# An Antibody Fv Against an AP2/ERF Domain: Replacements at the Paratope

The target is an AP2/ERF domain-containing protein, possibly one domain of it: MKSRKNLTRFTYETTAFQGWRLSLSRSGTTFTKYFSDKKYGSERKALKAAEAALKELKELVENSRKVNGKLSKTTTNKAKKLLKDV

The first template is an antibody Fv, each chain numbered sequentially from its first residue: VH: EVQLVQSGGDLVQPGGSLRLSCAVSGFTLSKYAMTWVRQAPGRGLEWVSLILAKGRTNYADSVKGRFTISRDNSKNTLYLQMNSLRVEDTAVYYCARFVLNEETGIFEQYWGQGTLVTVSS VL: DIQMTQSPSALSASVGDRVTITCQASQDTHSMRNWYQQKPGKAPKLLIYDLGNLATGVPSRFSGGGSGTDFTFTISSLQPEDIATYYCHQIEEYTTTFGQGTKVELK

Folding the sequences together gives this model.
């Protein structure tokens, strides 16, 4: 399946990984998370998990109040926790 | 526990040959890509070669045609055969495994202790 | 081969300063992009993997970001123990590449 905005098909043998990479950058902060085909059961299931996480991450960071044009520590920590929990 | 134990470093003359070894434990060598990285004294890190789990190899241009990466899966040992050695090949050589953990998504890396190769008249 | 150009090659800064190091790849290949710290006589230590993820035990003053061919590494408030050489690194499908390094010294 093809890569799409913020979701890269990531199958590099150099890292022994097959799955999807979520990547979202806002105000100099970059969030990334890997969703393996093995953990989620298939390429399609890993993609659905990544899409759901991306949607929640966007809602969190786009609806947040900025501090000096940057994400707050609270928002950043919530985003990191969101990605850790999936 | 993952361990990478290196050996084979020596002082050799230009034009000579040397084989480096990296004995691994805590994982099955053939299931992962393995990498050689070197660092000349006072210089930066330089990728040298890799071998993929399926056996495909690749080399930096600076060593292509002179160095050969290989492995013996029955001994869980990675090798770097270095031929036609030059003074600029003088470096500490590291073996390494780079893995993106499929359960955690955390990037894991393991390095051997390094071994010094000196090419000098 | 992909070239990795790190800037600056060296810098001097005071304790508490914000330090920024940049790395430019010769092509945008959607690689995995990492940052290492190395002190003399020691193996490299991973600080950041894939642009913005802190490795285990790495202080929050370290951060990274970027897109396309350009990525950055920042120390928000330099500490004495941060004196080291820093390397950008990328992992491709069939190769890996390091930047030439940036030596960070106290002013």

Every structure and every change in binding described here is computed by a model that judges predicted interfaces; nothing has been measured.

## 1. Heavy-chain F107I

Heavy-chain F107, in CDR-H3, makes only light contact with the target's T15. The replacement exchanges an aromatic ring for a smaller, branched aliphatic side chain. Predicted affinity decreases, and the template stays. I107 has no steady contact with the target, and heavy-chain L100 loses its contact with the target's F10. The smaller side chain probably supports the loop less well than the ring does.

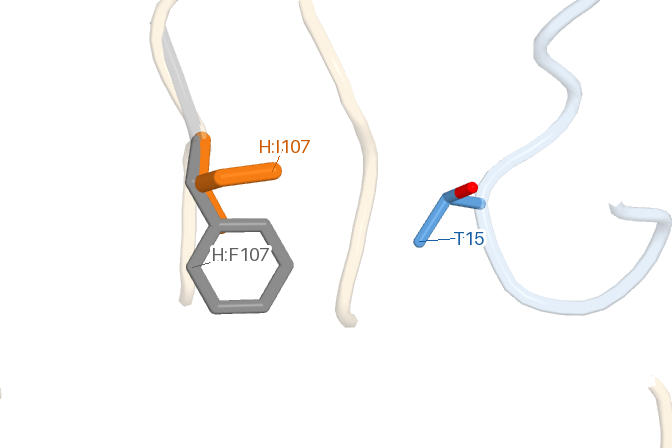
Close-up of heavy-chain F107I beside the target's T15, with the old side chain gray, the new one orange and the target blue. The close-ups each come from a single predicted structure, whose polar contacts are dashed; the text goes by what most predictions agree on, which may be fewer bonds.

## 2. Heavy-chain L52I with light-chain E92N

Heavy-chain L52, in CDR-H2, lies against the target's E13 and T14. Light-chain E92, in CDR-L3, hydrogen-bonds T14 through its backbone. One replacement reshapes an aliphatic side chain; the other removes a negative charge. Predicted affinity decreases greatly, so the template is kept. The variant's placement on the target is too uncertain for its contacts to be read, and the pair cannot be separated.

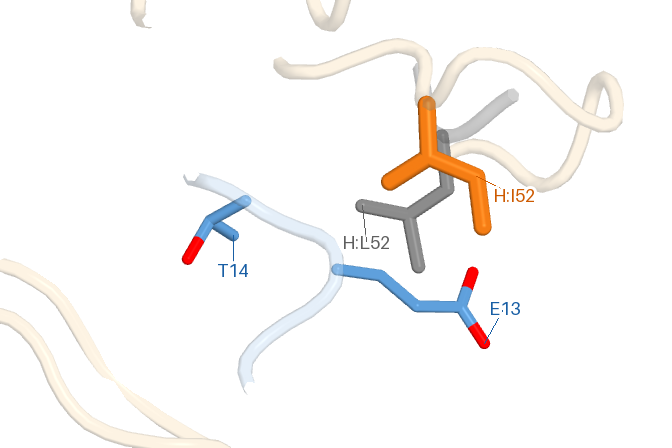
Close-up of heavy-chain L52I near the target's E13 and T14, with the variant laid onto the earlier design's pose.

## 3. Light-chain M32I with light-chain D50I

Light-chain M32, in CDR-L1, lightly touches the target's F10, R21 and Y34. Light-chain D50, in CDR-L2, does more: it forms a salt bridge with R21, hydrogen-bonds Y34, lies against T32 and Y34, and bonds T32 through its backbone. Both become isoleucine. A large decrease in predicted affinity follows, and the template is unchanged. No reliable placement emerges. Isoleucine cannot pair with R21's positive charge, a likely part of the loss, though M32I may contribute.

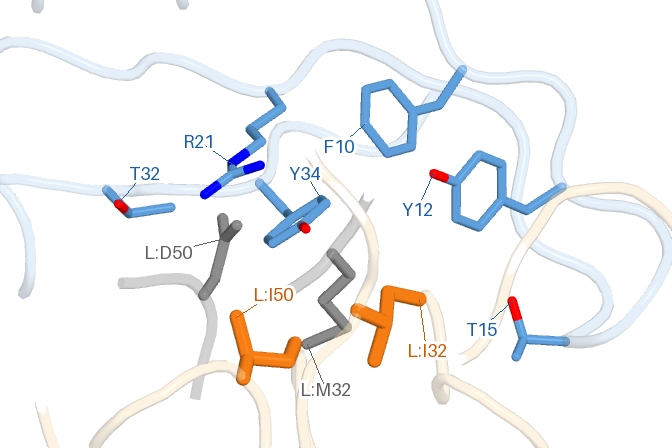
Close-up of light-chain D50I and M32I, with the target's F10, Y12, T15, R21, T32 and Y34.

## 4. Heavy-chain E102D with light-chain H30N

Heavy-chain E102, in CDR-H3, contacts the target's F17, S36 and K38; its side chain bonds the backbone of Q18, and its own backbone bonds S36. Light-chain H30, in CDR-L1, bonds R21 through its backbone. The replacements shorten an acid and exchange histidine for a smaller polar residue. Predicted affinity increases, and this variant becomes the template. D102 forms a salt bridge with K38 and keeps F17 and the backbone bond to S36, but gives up Q18. N30 rests on T8 and its backbone now bonds Y12. An acid plausibly suits the positive charge of K38, but the gain belongs to the pair.

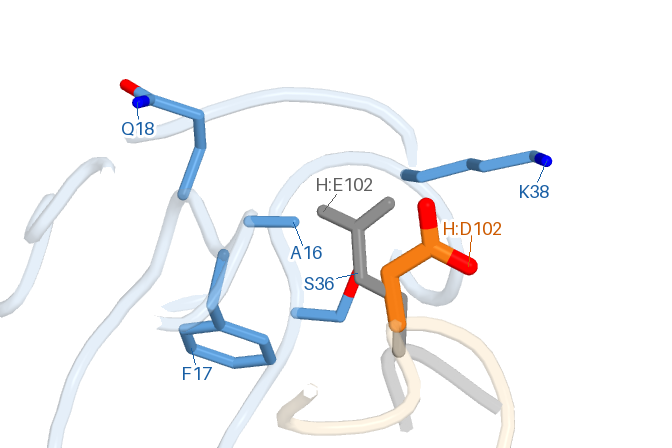
Close-up of heavy-chain E102D, with the target's A16, F17, Q18, S36 and K38.

## 5. Light-chain M32L

In the new template, light-chain M32 packs against the target's Y34. Leucine is also hydrophobic, but branched and without sulfur. Predicted affinity decreases, and M32 is retained. L32 contacts F10 instead of Y34, while heavy-chain D102 gains contact with K38. One hydrophobic contact has been traded for another, so the contacts alone do not explain the loss; methionine's longer side chain may simply fit better.

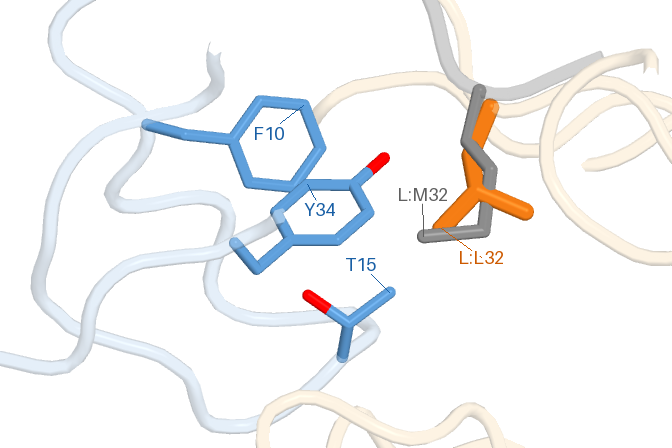
Close-up of light-chain M32L, with the target's F10, T15 and Y34.

## 6. Light-chain D50I with light-chain E92W

Light-chain D50 again holds the target's R21 by a salt bridge and contacts R21, T32 and Y34, with hydrogen bonds to the last two. Light-chain E92 bonds T14 through its backbone. Here D50 becomes isoleucine and E92 a large aromatic. Predicted affinity falls a long way, and the variant is set aside. Its placement is unreliable. Loss of the charge facing R21 is again a reasonable suspect, but the bulky W92 is an equally open one.

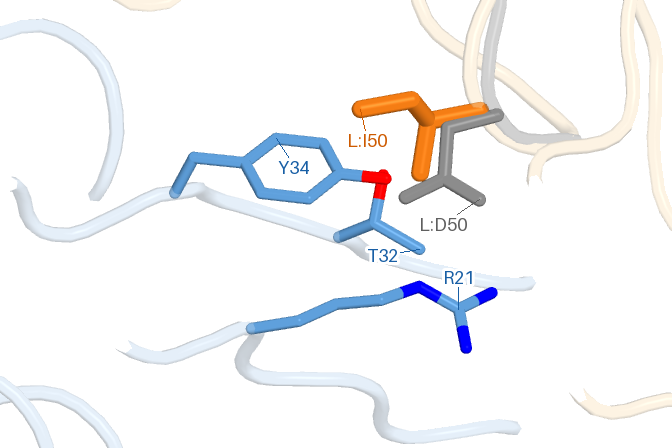
Close-up of light-chain D50I near the target's R21, T32 and Y34, with the variant laid onto the earlier design's pose.

## 7. Heavy-chain Y32F with heavy-chain N101V

Heavy-chain Y32, in CDR-H1, rests on the target's A16, and heavy-chain N101, in CDR-H3, grazes F17. The first replacement removes only a hydroxyl group; the second turns a polar side chain into an aliphatic one. The result is a large decrease in predicted affinity, and the template holds. With no dependable placement to inspect, the contacts offer no explanation and neither replacement can be singled out.

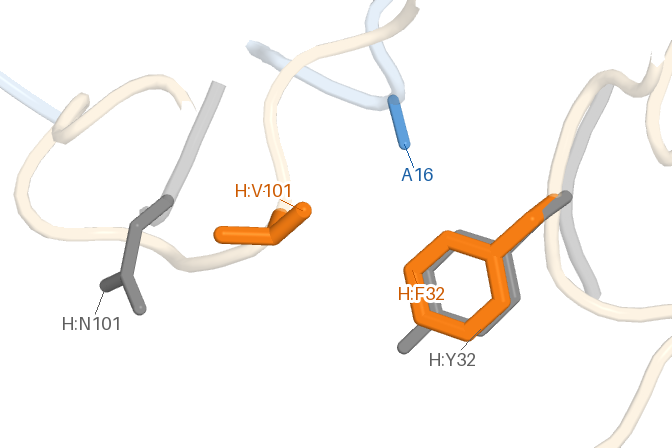
Close-up of heavy-chain N101V and Y32F near the target's A16, with the variant laid onto the earlier design's pose.

## 8. Heavy-chain L100I

Heavy-chain L100, in CDR-H3, sits among the target's F10, F17 and Y34, and a backbone-to-backbone hydrogen bond ties it to T15. Isoleucine has the same number of carbons, branched differently. Predicted affinity increases, and I100 enters the template. It keeps all of those contacts and adds packing on T15. Nearby, D102 now bonds S36 through its side chain rather than its backbone. The likely benefit is a hydrophobic shape that touches T15 and the aromatic residues together.

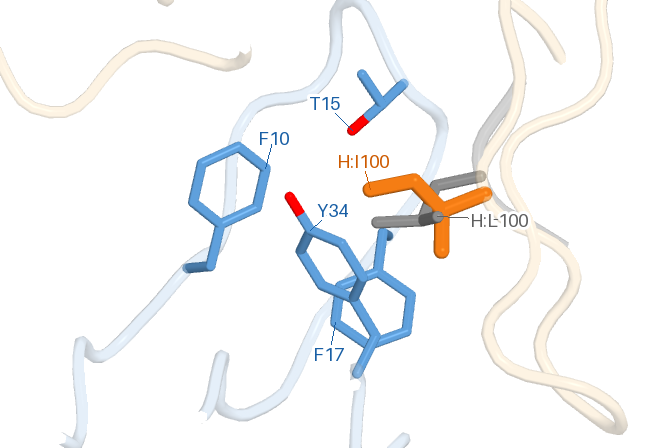
Close-up of heavy-chain L100I, with the target's F10, T15, F17 and Y34.

## 9. Heavy-chain I100P with light-chain I91Y

Heavy-chain I100 now touches the target's F10, T15, F17 and Y34 and keeps its backbone bond to T15. Light-chain I91, in CDR-L3, also lies against T15. The replacements bring in a rigid proline and a larger, aromatic tyrosine. Predicted affinity decreases greatly; the template remains. The model finds no trustworthy placement. Proline's ring restricts the backbone, which may disturb the bond to T15, but Y91 could be equally responsible.

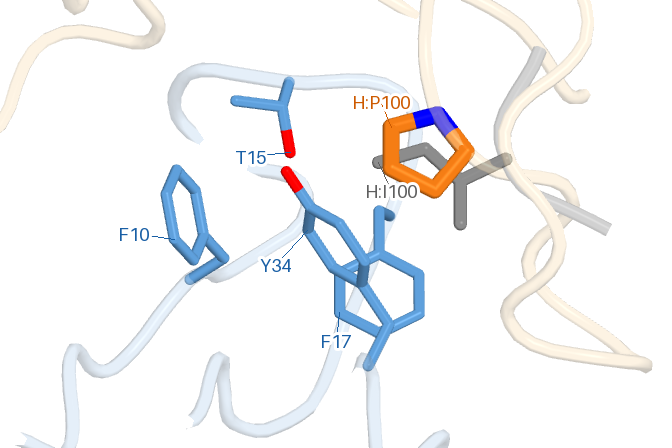
Close-up of heavy-chain I100P, with the target's F10, T15, F17 and Y34.

## 10. Light-chain S31N

Light-chain S31, in CDR-L1, reaches the target's R21 through a backbone hydrogen bond. Asparagine is longer and carries an amide. This variant's predicted affinity increases, making it the template. N31 hydrogen-bonds and packs against Y12, while neighboring N30 takes up the backbone bond to R21. Heavy-chain G105 gains a backbone-to-backbone bond with Y34, and light-chain Y94 contacts E13. A longer polar side chain probably suits Y12, which offers both a ring and a hydroxyl.

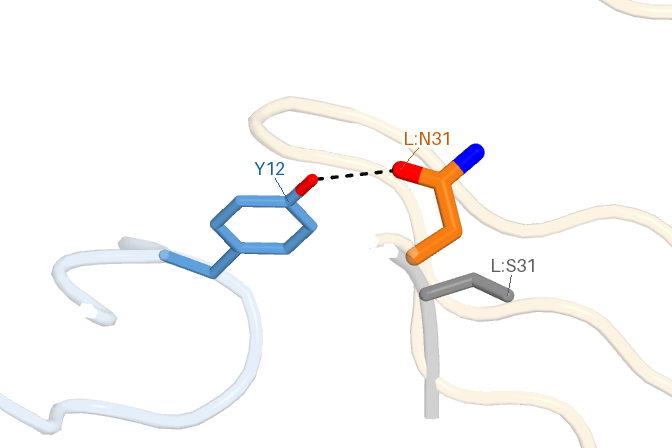
Close-up of light-chain S31N beside the target's Y12.

## 11. Heavy-chain I100V

Heavy-chain I100 contacts the target's F10, T15, F17 and Y34, with its backbone bonded to T15. Valine keeps the branching but is one carbon smaller. For so small a change, the decrease in predicted affinity is large, and I100 stays. V100 retains the backbone bond and three of the contacts but loses F10; G105 also loses its bond with Y34. The missing carbon probably leaves F10 poorly covered.

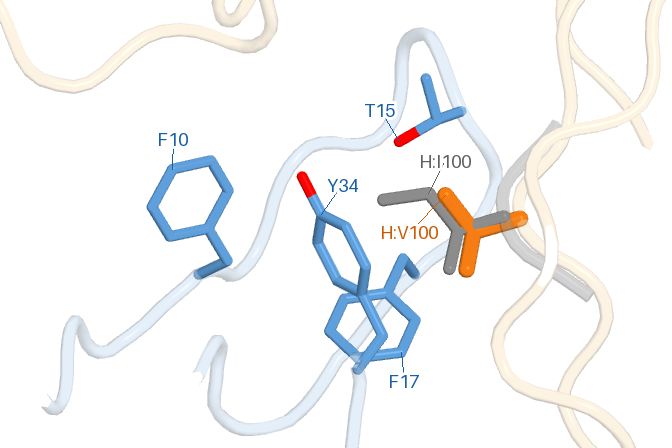
Close-up of heavy-chain I100V, with the target's F10, T15, F17 and Y34.

## 12. Heavy-chain I100R with light-chain Y94F

The same heavy-chain I100, with its four neighbors, becomes a long, positively charged arginine. Light-chain Y94, in CDR-L3, which rests on the target's E13, loses its hydroxyl. Predicted affinity drops sharply, and neither replacement is adopted. R100 keeps its backbone bond to T15 and touches T15, F17 and Y34, but not F10. F94 only brushes T14, and heavy-chain Y32 leaves A16. A charge among aromatic residues is a probable cost, though Y94F may add to it.

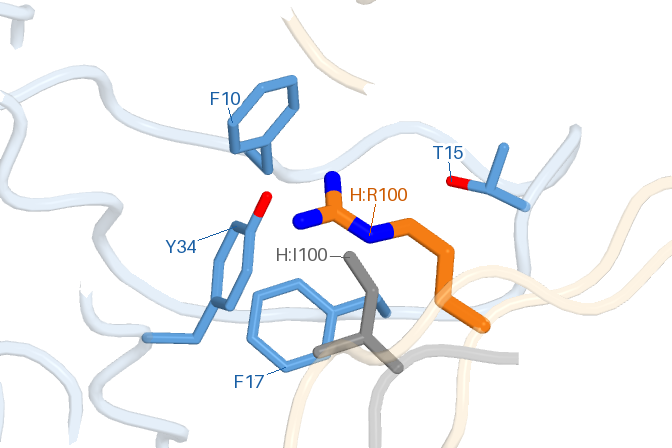
Close-up of heavy-chain I100R, with the target's F10, T15, F17 and Y34.

## 13. Heavy-chain E103Y

Heavy-chain E103, in CDR-H3, bonds the target's K39 through its backbone, not its acidic side chain. Tyrosine replaces that acid with a large aromatic. Predicted affinity is essentially unchanged, so the template is not updated. Y103 keeps the backbone bond and adds packing on K39, while light-chain Y94 loses E13. Because the bond needs no particular side chain, the position is plausibly tolerant.

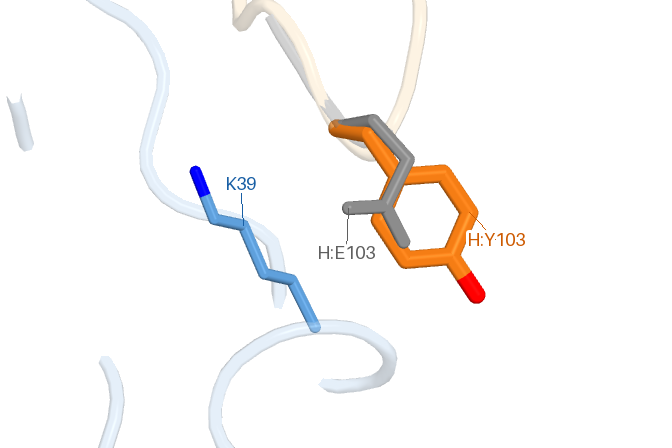
Close-up of heavy-chain E103Y beside the target's K39.

## 14. Heavy-chain I100L with heavy-chain D102E

Heavy-chain I100 holds its place against the target's F10, T15, F17 and Y34, and D102 bonds and contacts S36. Both return to the residues of the first template, now alongside N30 and N31. Predicted affinity decreases, and I100 and D102 remain. L100 loses its packing on T15. E102 regains F17, K38 and the backbone of Q18, yet these extra contacts do not rescue the variant. The lost T15 packing may matter, but the pair shares the result.

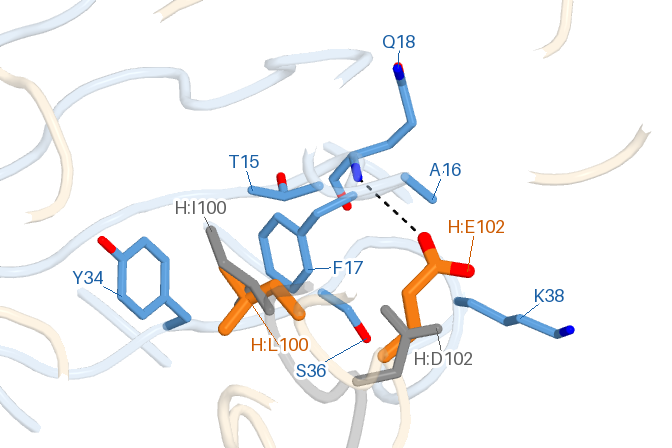
Close-up of heavy-chain I100L and D102E, with the target's T15, A16, F17, Q18, Y34, S36 and K38.

## 15. Heavy-chain F98L with heavy-chain I100Y

Heavy-chain F98, in CDR-H3, lightly touches the target's T14 and T15; I100 makes its usual contacts with F10, T15, F17 and Y34. One replacement removes an aromatic ring, and the other introduces one. Predicted affinity decreases greatly, leaving the template as it was. No placement can be trusted. Tyrosine may be too large for the space isoleucine fills, but F98L is not excluded as a cause.

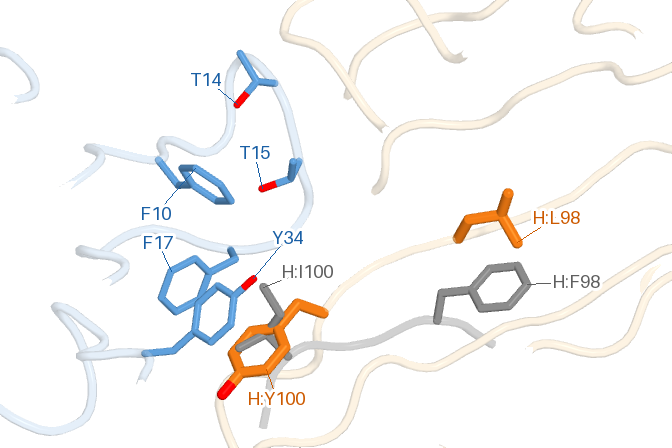
Close-up of heavy-chain I100Y and F98L, with the target's F10, T14, T15, F17 and Y34.

## 16. Heavy-chain G105H

Heavy-chain G105, in CDR-H3, has no side chain and pairs backbone-to-backbone with the target's Y34. Histidine adds a sizable ring. There is a large decrease in predicted affinity, and G105 is kept. H105 gains many contacts, touching Y34, F35 and K39 and bonding S36, but T104 loses its backbone bond to K33 and N31 its packing on Y12. The added bulk probably disturbs the surrounding fit.

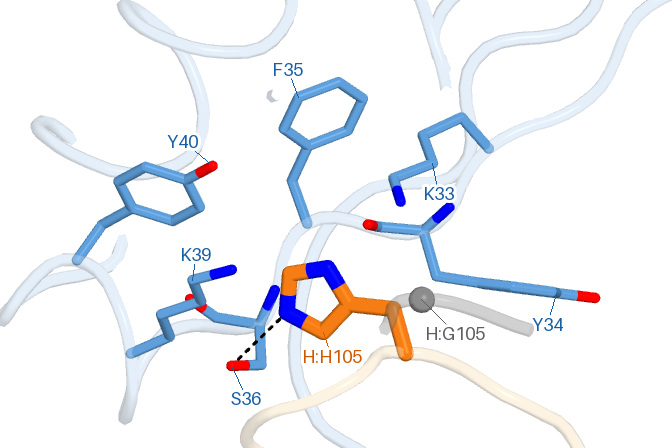
Close-up of heavy-chain G105H, with the target's K33, Y34, F35, S36, K39 and Y40.

## The final design

The best design is the template from the S31N variant. It carries heavy-chain L100I and E102D and light-chain H30N and S31N, and its predicted affinity is far higher than that of the starting Fv: VH: EVQLVQSGGDLVQPGGSLRLSCAVSGFTLSKYAMTWVRQAPGRGLEWVSLILAKGRTNYADSVKGRFTISRDNSKNTLYLQMNSLRVEDTAVYYCARFVINDETGIFEQYWGQGTLVTVSS VL: DIQMTQSPSALSASVGDRVTITCQASQDTNNMRNWYQQKPGKAPKLLIYDLGNLATGVPSRFSGGGSGTDFTFTISSLQPEDIATYYCHQIEEYTTTFGQGTKVELK

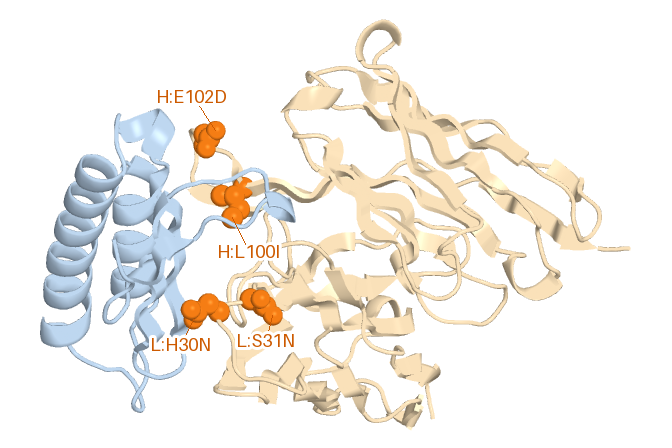
The whole final complex, with the target pale blue, the binder pale orange and the side chains that differ from the start as orange spheres.

## What this target wants from a binder

The predictions favor a medium-sized, branched hydrophobic residue at heavy-chain position 100, among the target's F10, T15, F17 and Y34. Isoleucine beats leucine and valine there in single replacements. Proline, arginine and tyrosine also fare badly, each alongside another change.

At light-chain position 31, asparagine is favored for Y12. At position 32, methionine is preferred to leucine. An acid at position 50 is best kept to face R21: both variants lacking it fall far, though neither isolates it.

Heavy-chain D102 and light-chain N30 arrive together, so their separate worth is unsettled; a short acid near S36 and K38 is a reasonable choice. Position 103 tolerates tyrosine, position 107 favors phenylalanine over isoleucine, and position 105 is best left as glycine. The main things to avoid are side-chain bulk at 105, lost hydrophobic cover over F10, and judging a variant by its number of contacts alone.